Scientist: The target is a DUF1573 domain-containing protein from Thermonema: MRILLLAIGGLWGLLFHAKAQGRLVFSDSTYQLPHPLKKGQTAEVLLQCTNTGDAPVVIWQVQSSCYCVVSKKPTQAIAPGDSAYIQVSIQSEGLPTGPFRRHLLVISDAFPPEQLLCIEGVVEEKQ

The starting binder is a nanobody: QVQLVETGGGLVQAGGSLRLSCAASGNIFGIILYGWYRQAPGKQRELVAAILNNGNTYYADSVQGRFTISRDNAKNAVYLQMNSLTPEDTAVYFCNAWKWEDDDDDDVYTYWGQGTQVTVSS

Computed backbone of the complex, before any changes:
Amino acid sequence: MRILLLAIGGLWGLLFHAKAQGRLVFSDSTYQLPHPLKKGQTAEVLLQCTNTGDAPVVIWQVQSSCYCVVSKKPTQAIAPGDSAYIQVSIQSEGLPTGPFRRHLLVISDAFPPEQLLCIEGVVEEKQ
Amino acid sequence: QVQLVETGGGLVQAGGSLRLSCAASGNIFGIILYGWYRQAPGKQRELVAAILNNGNTYYADSVQGRFTISRDNAKNAVYLQMNSLTPEDTAVYFCNAWKWEDDDDDDVYTYWGQGTQVTVSS
Repeated sequence: MRILLLAIGGLWGLLFHAKAQGRLVFSDSTYQLPHPLKKGQTAEVLLQCTNTGDAPVVIWQVQSSCYCVVSKKPTQAIAPGDSAYIQVSIQSEGLPTGPFRRHLLVISDAFPPEQLLCIEGVVEEKQ
Repeated sequence: QVQLVETGGGLVQAGGSLRLSCAASGNIFGIILYGWYRQAPGKQRELVAAILNNGNTYYADSVQGRFTISRDNAKNAVYLQMNSLTPEDTAVYFCNAWKWEDDDDDDVYTYWGQGTQVTVSS
């Protein structure tokens, strides 16, 4: 199939340009902790996102269901083409022993406005 | 499971006002936020306003200052007051909710109403 795909892509870009819109892309939708946590330990994670749209993006809020997962969002708008981080602190004391997964809901003025992220890992008993 | 039912849509002249209502029922414990979205013919669905369980509100730039989202916890209802309407506000308006499930993995579910039509004539 010919140059039509490039023309469609170009037209798509023109449509977004005429209606400026931010878009957040995360490096991973699921982040796997590289090491098990022993009870009492805290893990620090940086979740990277990039604004691939053509309007600035403000992250309004990042929510989790568990006090054991605490996030710190960027407070400034993320310019088109720029990257930012959500800092996440995972407190093993609030997690069950064994494998776990927890979700973060990122709420922003980007499209889509709600994005679900997941953090997975393993908690080990304290020796 | 959550059920959402929108009411209050209709035809209104430009400059007019409408108030949309969303009645929530079922297992509403654990709701993170309610949102109002709209979709005009041939366009993507867009977020108009959101209200979090802590009462914080967020608005799209196009409606800031004209629309107000609110909730009544006693009635399990969410409202969208729409003032100074223009033909560009014509769309189907949807109520939406995001909810944590009470399980070990804290799964997240979304729920949508069926939508209510708002038509703003010039």

Where do they meet?

Colleague: Mostly on the target's strands. With residues numbered sequentially, not by an antibody scheme, binder Leu47, Leu52 and Tyr58 cover target Trp60 and Gln61. Framework Tyr37 and CDR3 Trp98 hydrogen-bond to target Glu114, while CDR3 Trp100 lies across target Gln63, Ser64, Ser65 and His103. These structures and all the effects on binding are predictions, with no measurements behind them.

Scientist: What does L52F do in CDR2?

Colleague: It is predicted to weaken binding. The leucine rests against target Gln61, but the mutant cannot be placed reliably on the target, so its contacts offer no explanation. The starting sequence remains our working design.

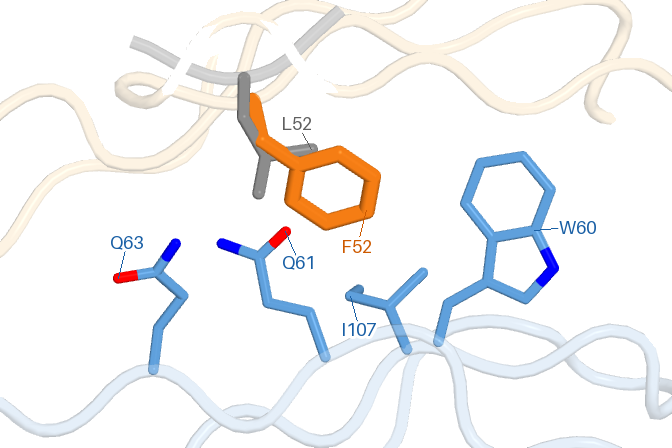
L52F is shown near target Trp60, Gln61, Gln63 and Ile107, with the old side chain gray, the new one orange and target residues blue. Only one of the repeated predictions is pictured each time, with dashes for its possible hydrogen bonds; the text follows the consensus of the predictions, so the two can differ.

Scientist: And D107P, in CDR3?

Colleague: The modelled interaction is about as strong as before. Proline sits against target His103, which the aspartate only grazes, but binder Asp106 loses its backbone hydrogen bond to that histidine. Gain and loss may cancel, and the working design stays as it is.

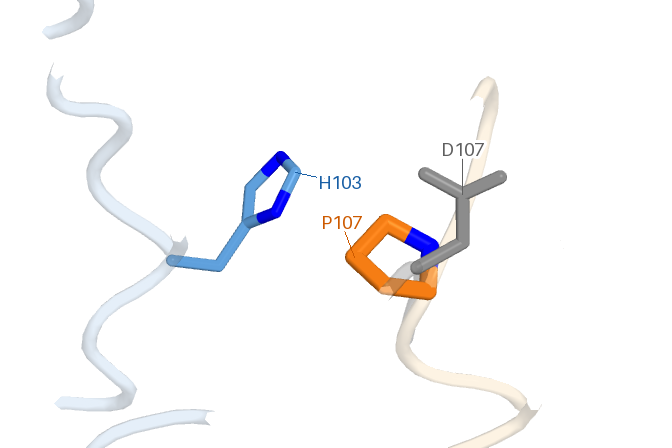
D107P is shown beside target His103.

Scientist: What about N53T and Y58E together?

Colleague: That CDR2 pair is predicted to weaken binding greatly. Binder Asn53 hardly reaches target Gln63, whereas Tyr58 lies against target Trp60 and hydrogen-bonds to its backbone and to target Gln61. The mutant has no dependable placement. Losing the tyrosine ring is a plausible cause, though the two swaps aren't separated.

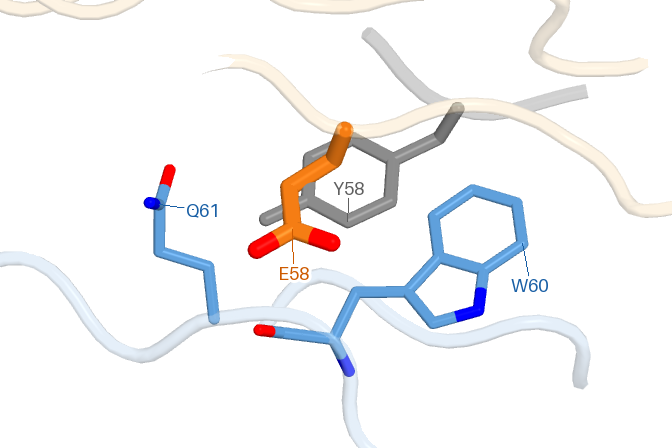
Y58E is shown with target Trp60 and Gln61.

Scientist: How does N96D fare, at the base of CDR3?

Colleague: The modelled interaction gets weaker. The asparagine just brushes target Glu114, so an aspartate might bring like charges together. That is only an inference, because the mutant's position on the target is uncertain.

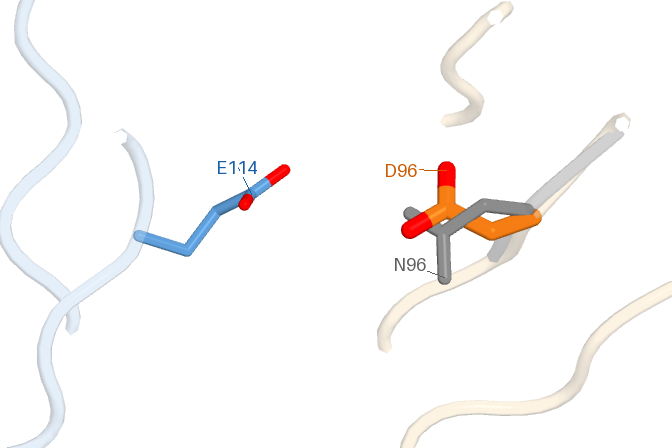
N96D is shown near target Glu114, with the mutant laid onto the earlier design's pose.

Scientist: And N96L at the same position?

Colleague: It is predicted to weaken binding sharply, again without a trustworthy arrangement of the complex. Charge repulsion cannot explain leucine. Taken together, the two mutants suggest that this spot near target Glu114 suits a small, neutral, polar side chain, and binder Asn96 stays.

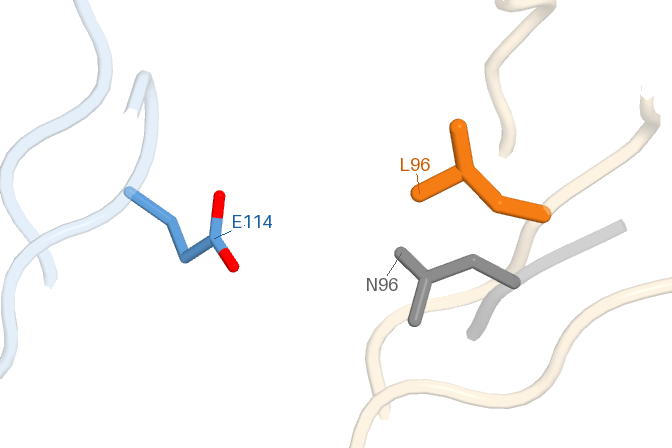
N96L is shown next to target Glu114.

Scientist: What happens with D107L?

Colleague: The modelled interaction gets much weaker, and no clear binding geometry emerges. The aspartate's faint contact with target His103 doesn't explain so large an effect. Since proline is tolerated here, the charge seems dispensable; leucine may instead favor an unsuitable loop shape.

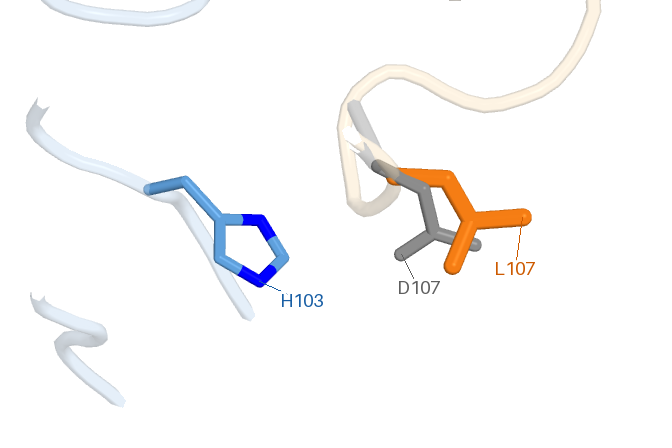
D107L is shown beside target His103.

Scientist: What about W100F in CDR3?

Colleague: It is predicted to strengthen binding greatly. Tryptophan spans target Gln63, Ser64, Ser65 and His103, while phenylalanine settles on the serines alone. Binder Trp98 also loses its hydrogen bond to target Glu114, so the contacts don't account for the gain. Perhaps the smaller ring fits more easily over those short side chains. This mutant becomes the working design.

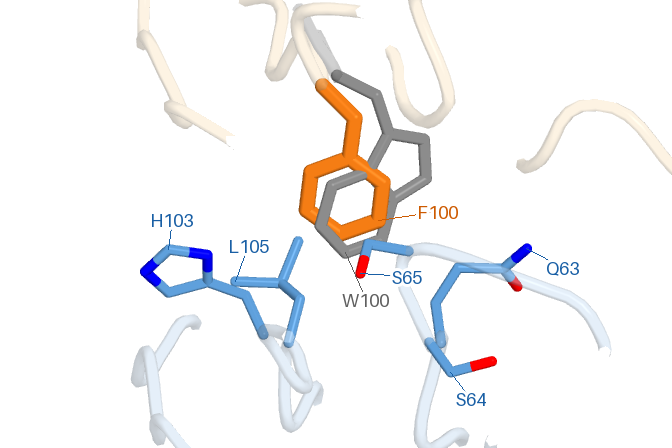
W100F is shown with target Gln63, Ser64, Ser65, His103 and Leu105.

Scientist: From there, what does F100Y do?

Colleague: The modelled interaction gets far weaker. Tyrosine keeps the contacts with target Ser64 and Ser65, reaches target His103, and hydrogen-bonds to the backbone of the latter two. Meanwhile, binder Asp106 loses its bond to that histidine's backbone. The hydroxyl may compete with the loop's own bonding, or cost too much to strip of water. Binder Phe100 stays.

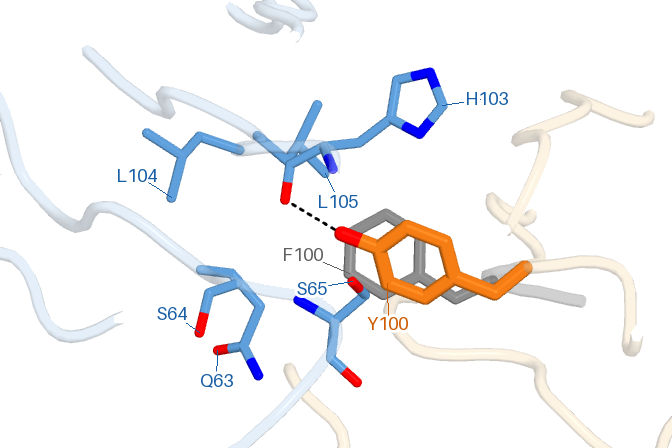
F100Y is shown among target Gln63, Ser64, Ser65, His103, Leu104 and Leu105.

Scientist: And D105Y, further along the loop?

Colleague: Predicted binding is essentially unchanged. The aspartate makes a salt bridge and a backbone hydrogen bond with target Arg101; tyrosine instead lies against the target's Pro99, Phe100 and Arg101. Surface contact seems to replace polar bonding at about equal value, and the swap isn't kept.

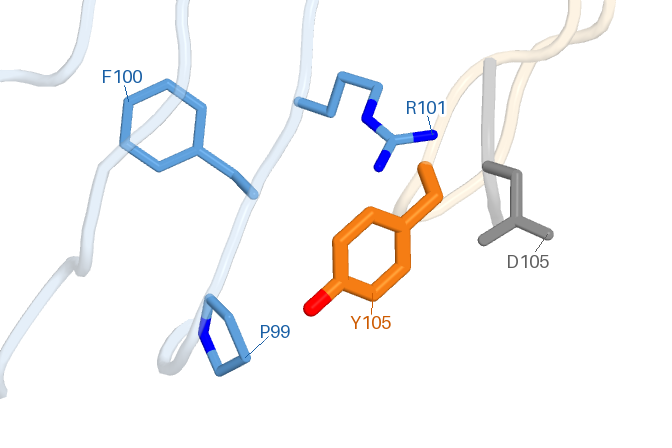
D105Y is shown with target Pro99, Phe100 and Arg101.

Scientist: How about V108P?

Colleague: The modelled interaction gets stronger. Both side chains touch target His103 and Leu116, but nearby binder Asp106 rearranges, giving up hydrogen bonds to target Ser65 and His103 and forming a salt bridge with target Arg102. Proline restricts the backbone, which may hold CDR3 in a useful shape. It joins the working design.

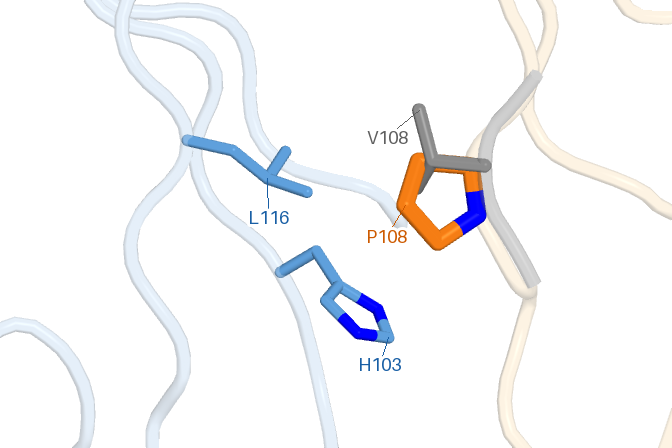
V108P is shown beside target His103 and Leu116.

Scientist: What if I32V in CDR1 is combined with D107P?

Colleague: The pair is predicted to strengthen binding. The shorter valine loses steady contact with target Gln63, while proline turns a glancing touch on target His103 into a close one. Binder Asp105 gains a hydrogen bond to the backbone of target Arg101, and binder Asp106 loses its salt bridge. D107P alone is neutral in the starting sequence, so the gain could reflect the valine, the changed loop or both. Both swaps are carried forward.

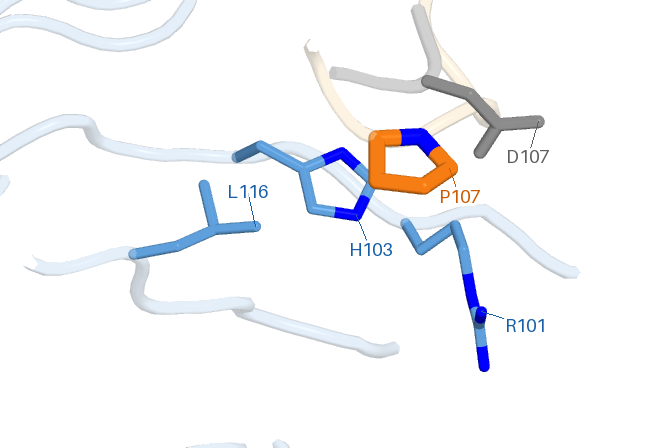
D107P is shown with target Arg101, His103 and Leu116.

Scientist: What does Y58G do?

Colleague: It is predicted to weaken binding. Tyrosine leans on target Trp60 and hydrogen-bonds to its backbone, whereas glycine scarcely reaches it. Binder Ala50 comes into contact with that tryptophan, but a methyl group is probably a poor substitute for an aromatic ring. The tyrosine stays.

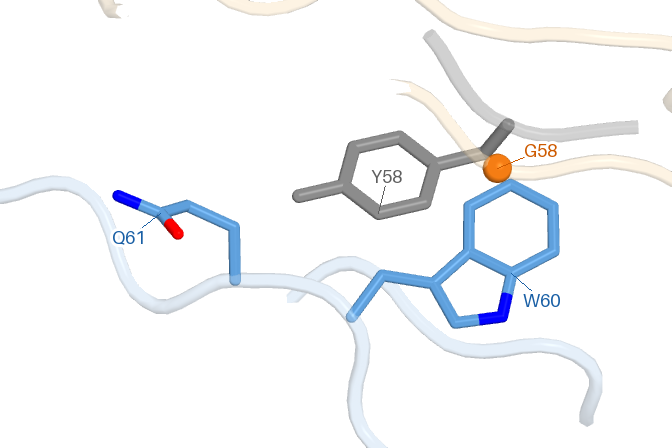
Y58G is shown near target Trp60 and Gln61.

Scientist: And N54H with Y58Q?

Colleague: The modelled interaction becomes much weaker. Binder Asn54 only skims target Gln61, and histidine finds no lasting partner. Glutamine at 58 still touches target Trp60 but lacks the tyrosine's bond to its backbone. That fits the other losses at 58, although the histidine may share the blame. Neither swap is kept.

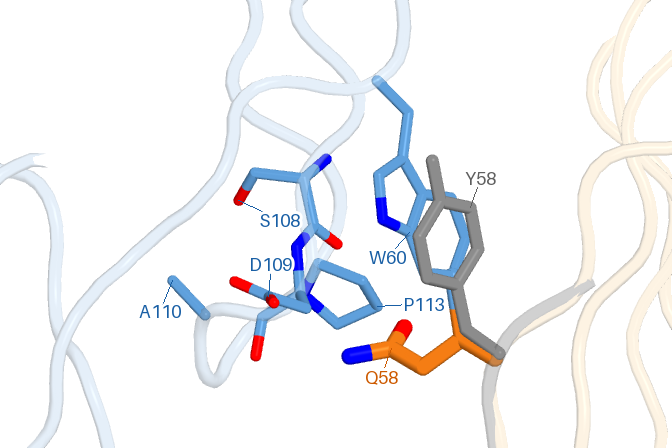
Y58Q is shown with target Trp60, Ser108, Asp109, Ala110 and Pro113, with the old binder laid onto the new pose.

Scientist: What about D105S?

Colleague: The modelled interaction holds about level. The aspartate's contacts with target Arg101 and its salt bridge to target Arg102 give way to a backbone hydrogen bond with target His103, and binder Asp104 picks up target Ser65. This stretch of loop seems able to find alternative partners. The working design keeps Asp105.

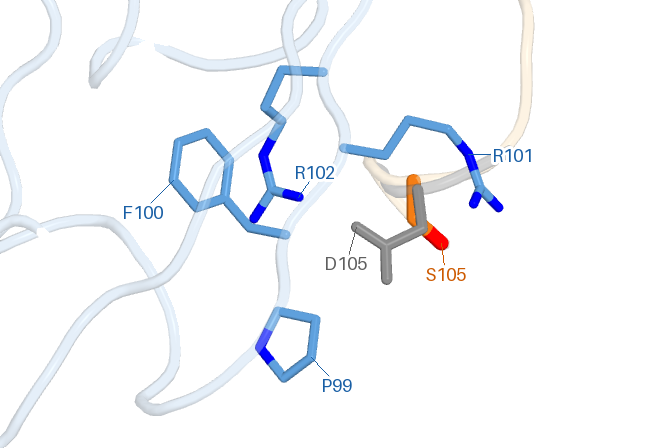
D105S is shown near target Pro99, Phe100, Arg101 and Arg102.

Scientist: And next door, D106E?

Colleague: Predicted binding stays about the same. In the working design this aspartate is only marginally in contact with target His103, and the glutamate version forms a backbone hydrogen bond to it. The charge is conserved and the extra length brings no evident benefit, so the swap is left out.

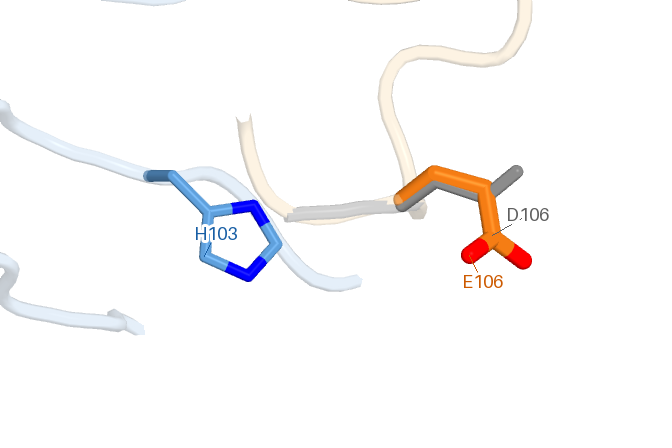
D106E is shown beside target His103.

Scientist: What does L52F do in the current working design?

Colleague: Here it is predicted to strengthen binding. Phenylalanine keeps the leucine's contact with target Gln61 and extends to target Ile107, a suitably hydrophobic partner. Around it, binder Ala50 meets target Trp60, binder Val32 meets target Gln63, and binder Asn56 hydrogen-bonds to target Gln61. The same swap is unfavorable at the start, so the intervening changes may let the interface accommodate the ring. It is carried forward.

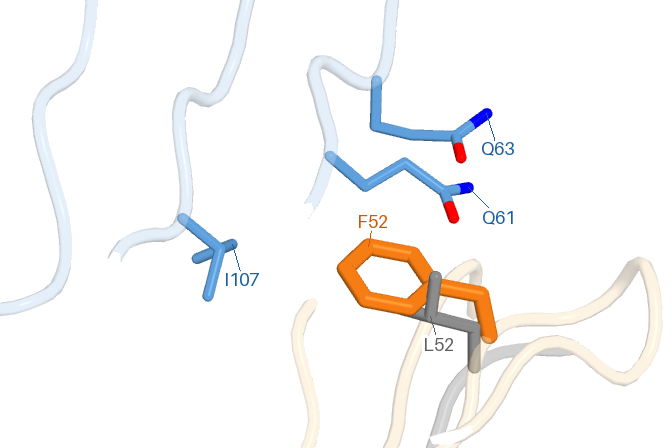
L52F is shown with target Gln61, Gln63 and Ile107.

Scientist: How does W98F fare in CDR3?

Colleague: The modelled interaction gets far weaker. Either ring contacts target Leu105 and Glu114, but in CDR2, binder Asn56 and Tyr58 lose their hydrogen bonds to target Gln61, and the tyrosine also loses its bond to the backbone of target Trp60. The larger ring may set how the whole nanobody sits. Binder Trp98 stays.

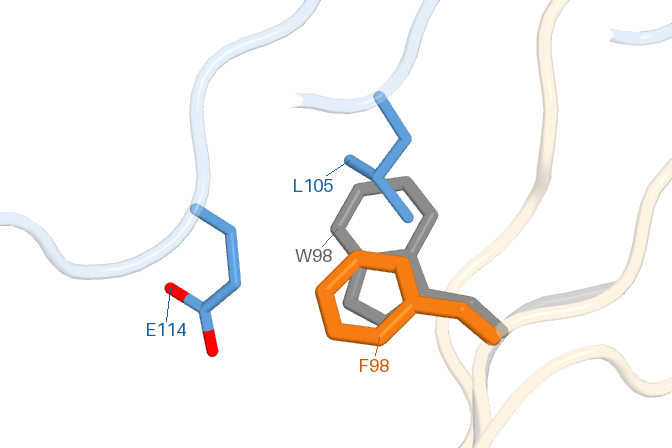
W98F is shown beside target Leu105 and Glu114.

Scientist: And P107Q with P108E?

Colleague: Together they are predicted to weaken binding, and neither is kept. Both prolines rest on target His103, with the second also reaching target Leu116. Glutamine hardly meets the histidine, and glutamate has no stable contact. Flexible polar side chains probably sacrifice both fit and loop rigidity, though their separate shares are unknown.

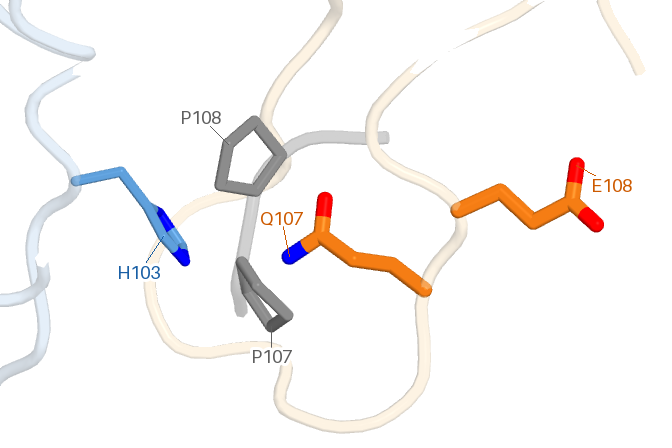
P107Q and P108E are shown near target His103, with the old binder laid onto the new pose.

Scientist: Which design comes out best overall?

Colleague: The one carrying I32V, L52F, W100F, D107P and V108P. Its interface is confidently modelled, and it is predicted to bind far more strongly than the start: QVQLVETGGGLVQAGGSLRLSCAASGNIFGIVLYGWYRQAPGKQRELVAAIFNNGNTYYADSVQGRFTISRDNAKNAVYLQMNSLTPEDTAVYFCNAWKFEDDDDDPPYTYWGQGTQVTVSS

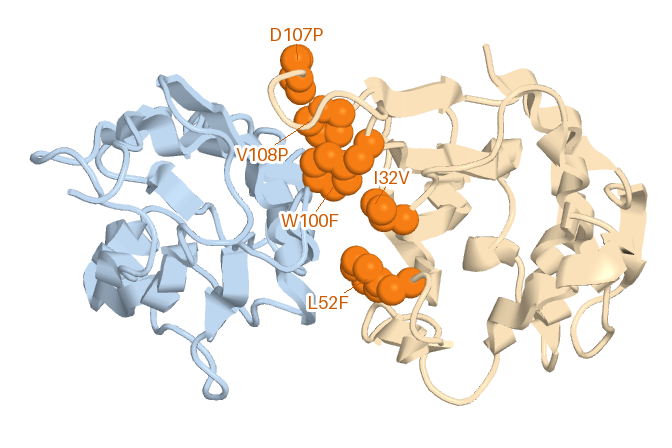
The whole final complex is shown with the target pale blue, the binder pale orange and side chains that differ from the start as orange spheres.

Scientist: So what does this target want from a binder?

Colleague: The predictions favor particular aromatic side chains across its strands. Binder Tyr58 supplies a ring and hydrogen bonds at target Trp60 and Gln61, binder Trp98 covers target Leu105 and Glu114, and binder Phe100 lies over target Gln63, Ser64 and Ser65. Phenylalanine at 52 reaches target Ile107, though its benefit depends on the rest of the design. Framework Tyr37, Gln44 and Leu47 also line the interface, but no swap tests them.

In CDR3, the predictions favor proline at 108, with another fitting at 107, against target His103. The acidic stretch before them faces target Arg101 and Arg102, yet tolerates tyrosine or serine at 105 and glutamate at 106. They disfavor replacing the tyrosine at 58, phenylalanine at 98, tyrosine or tryptophan at 100, aspartate or leucine at 96, and leucine at 107. Above all, they favor matching each ring to its own site, even where another would make more contacts.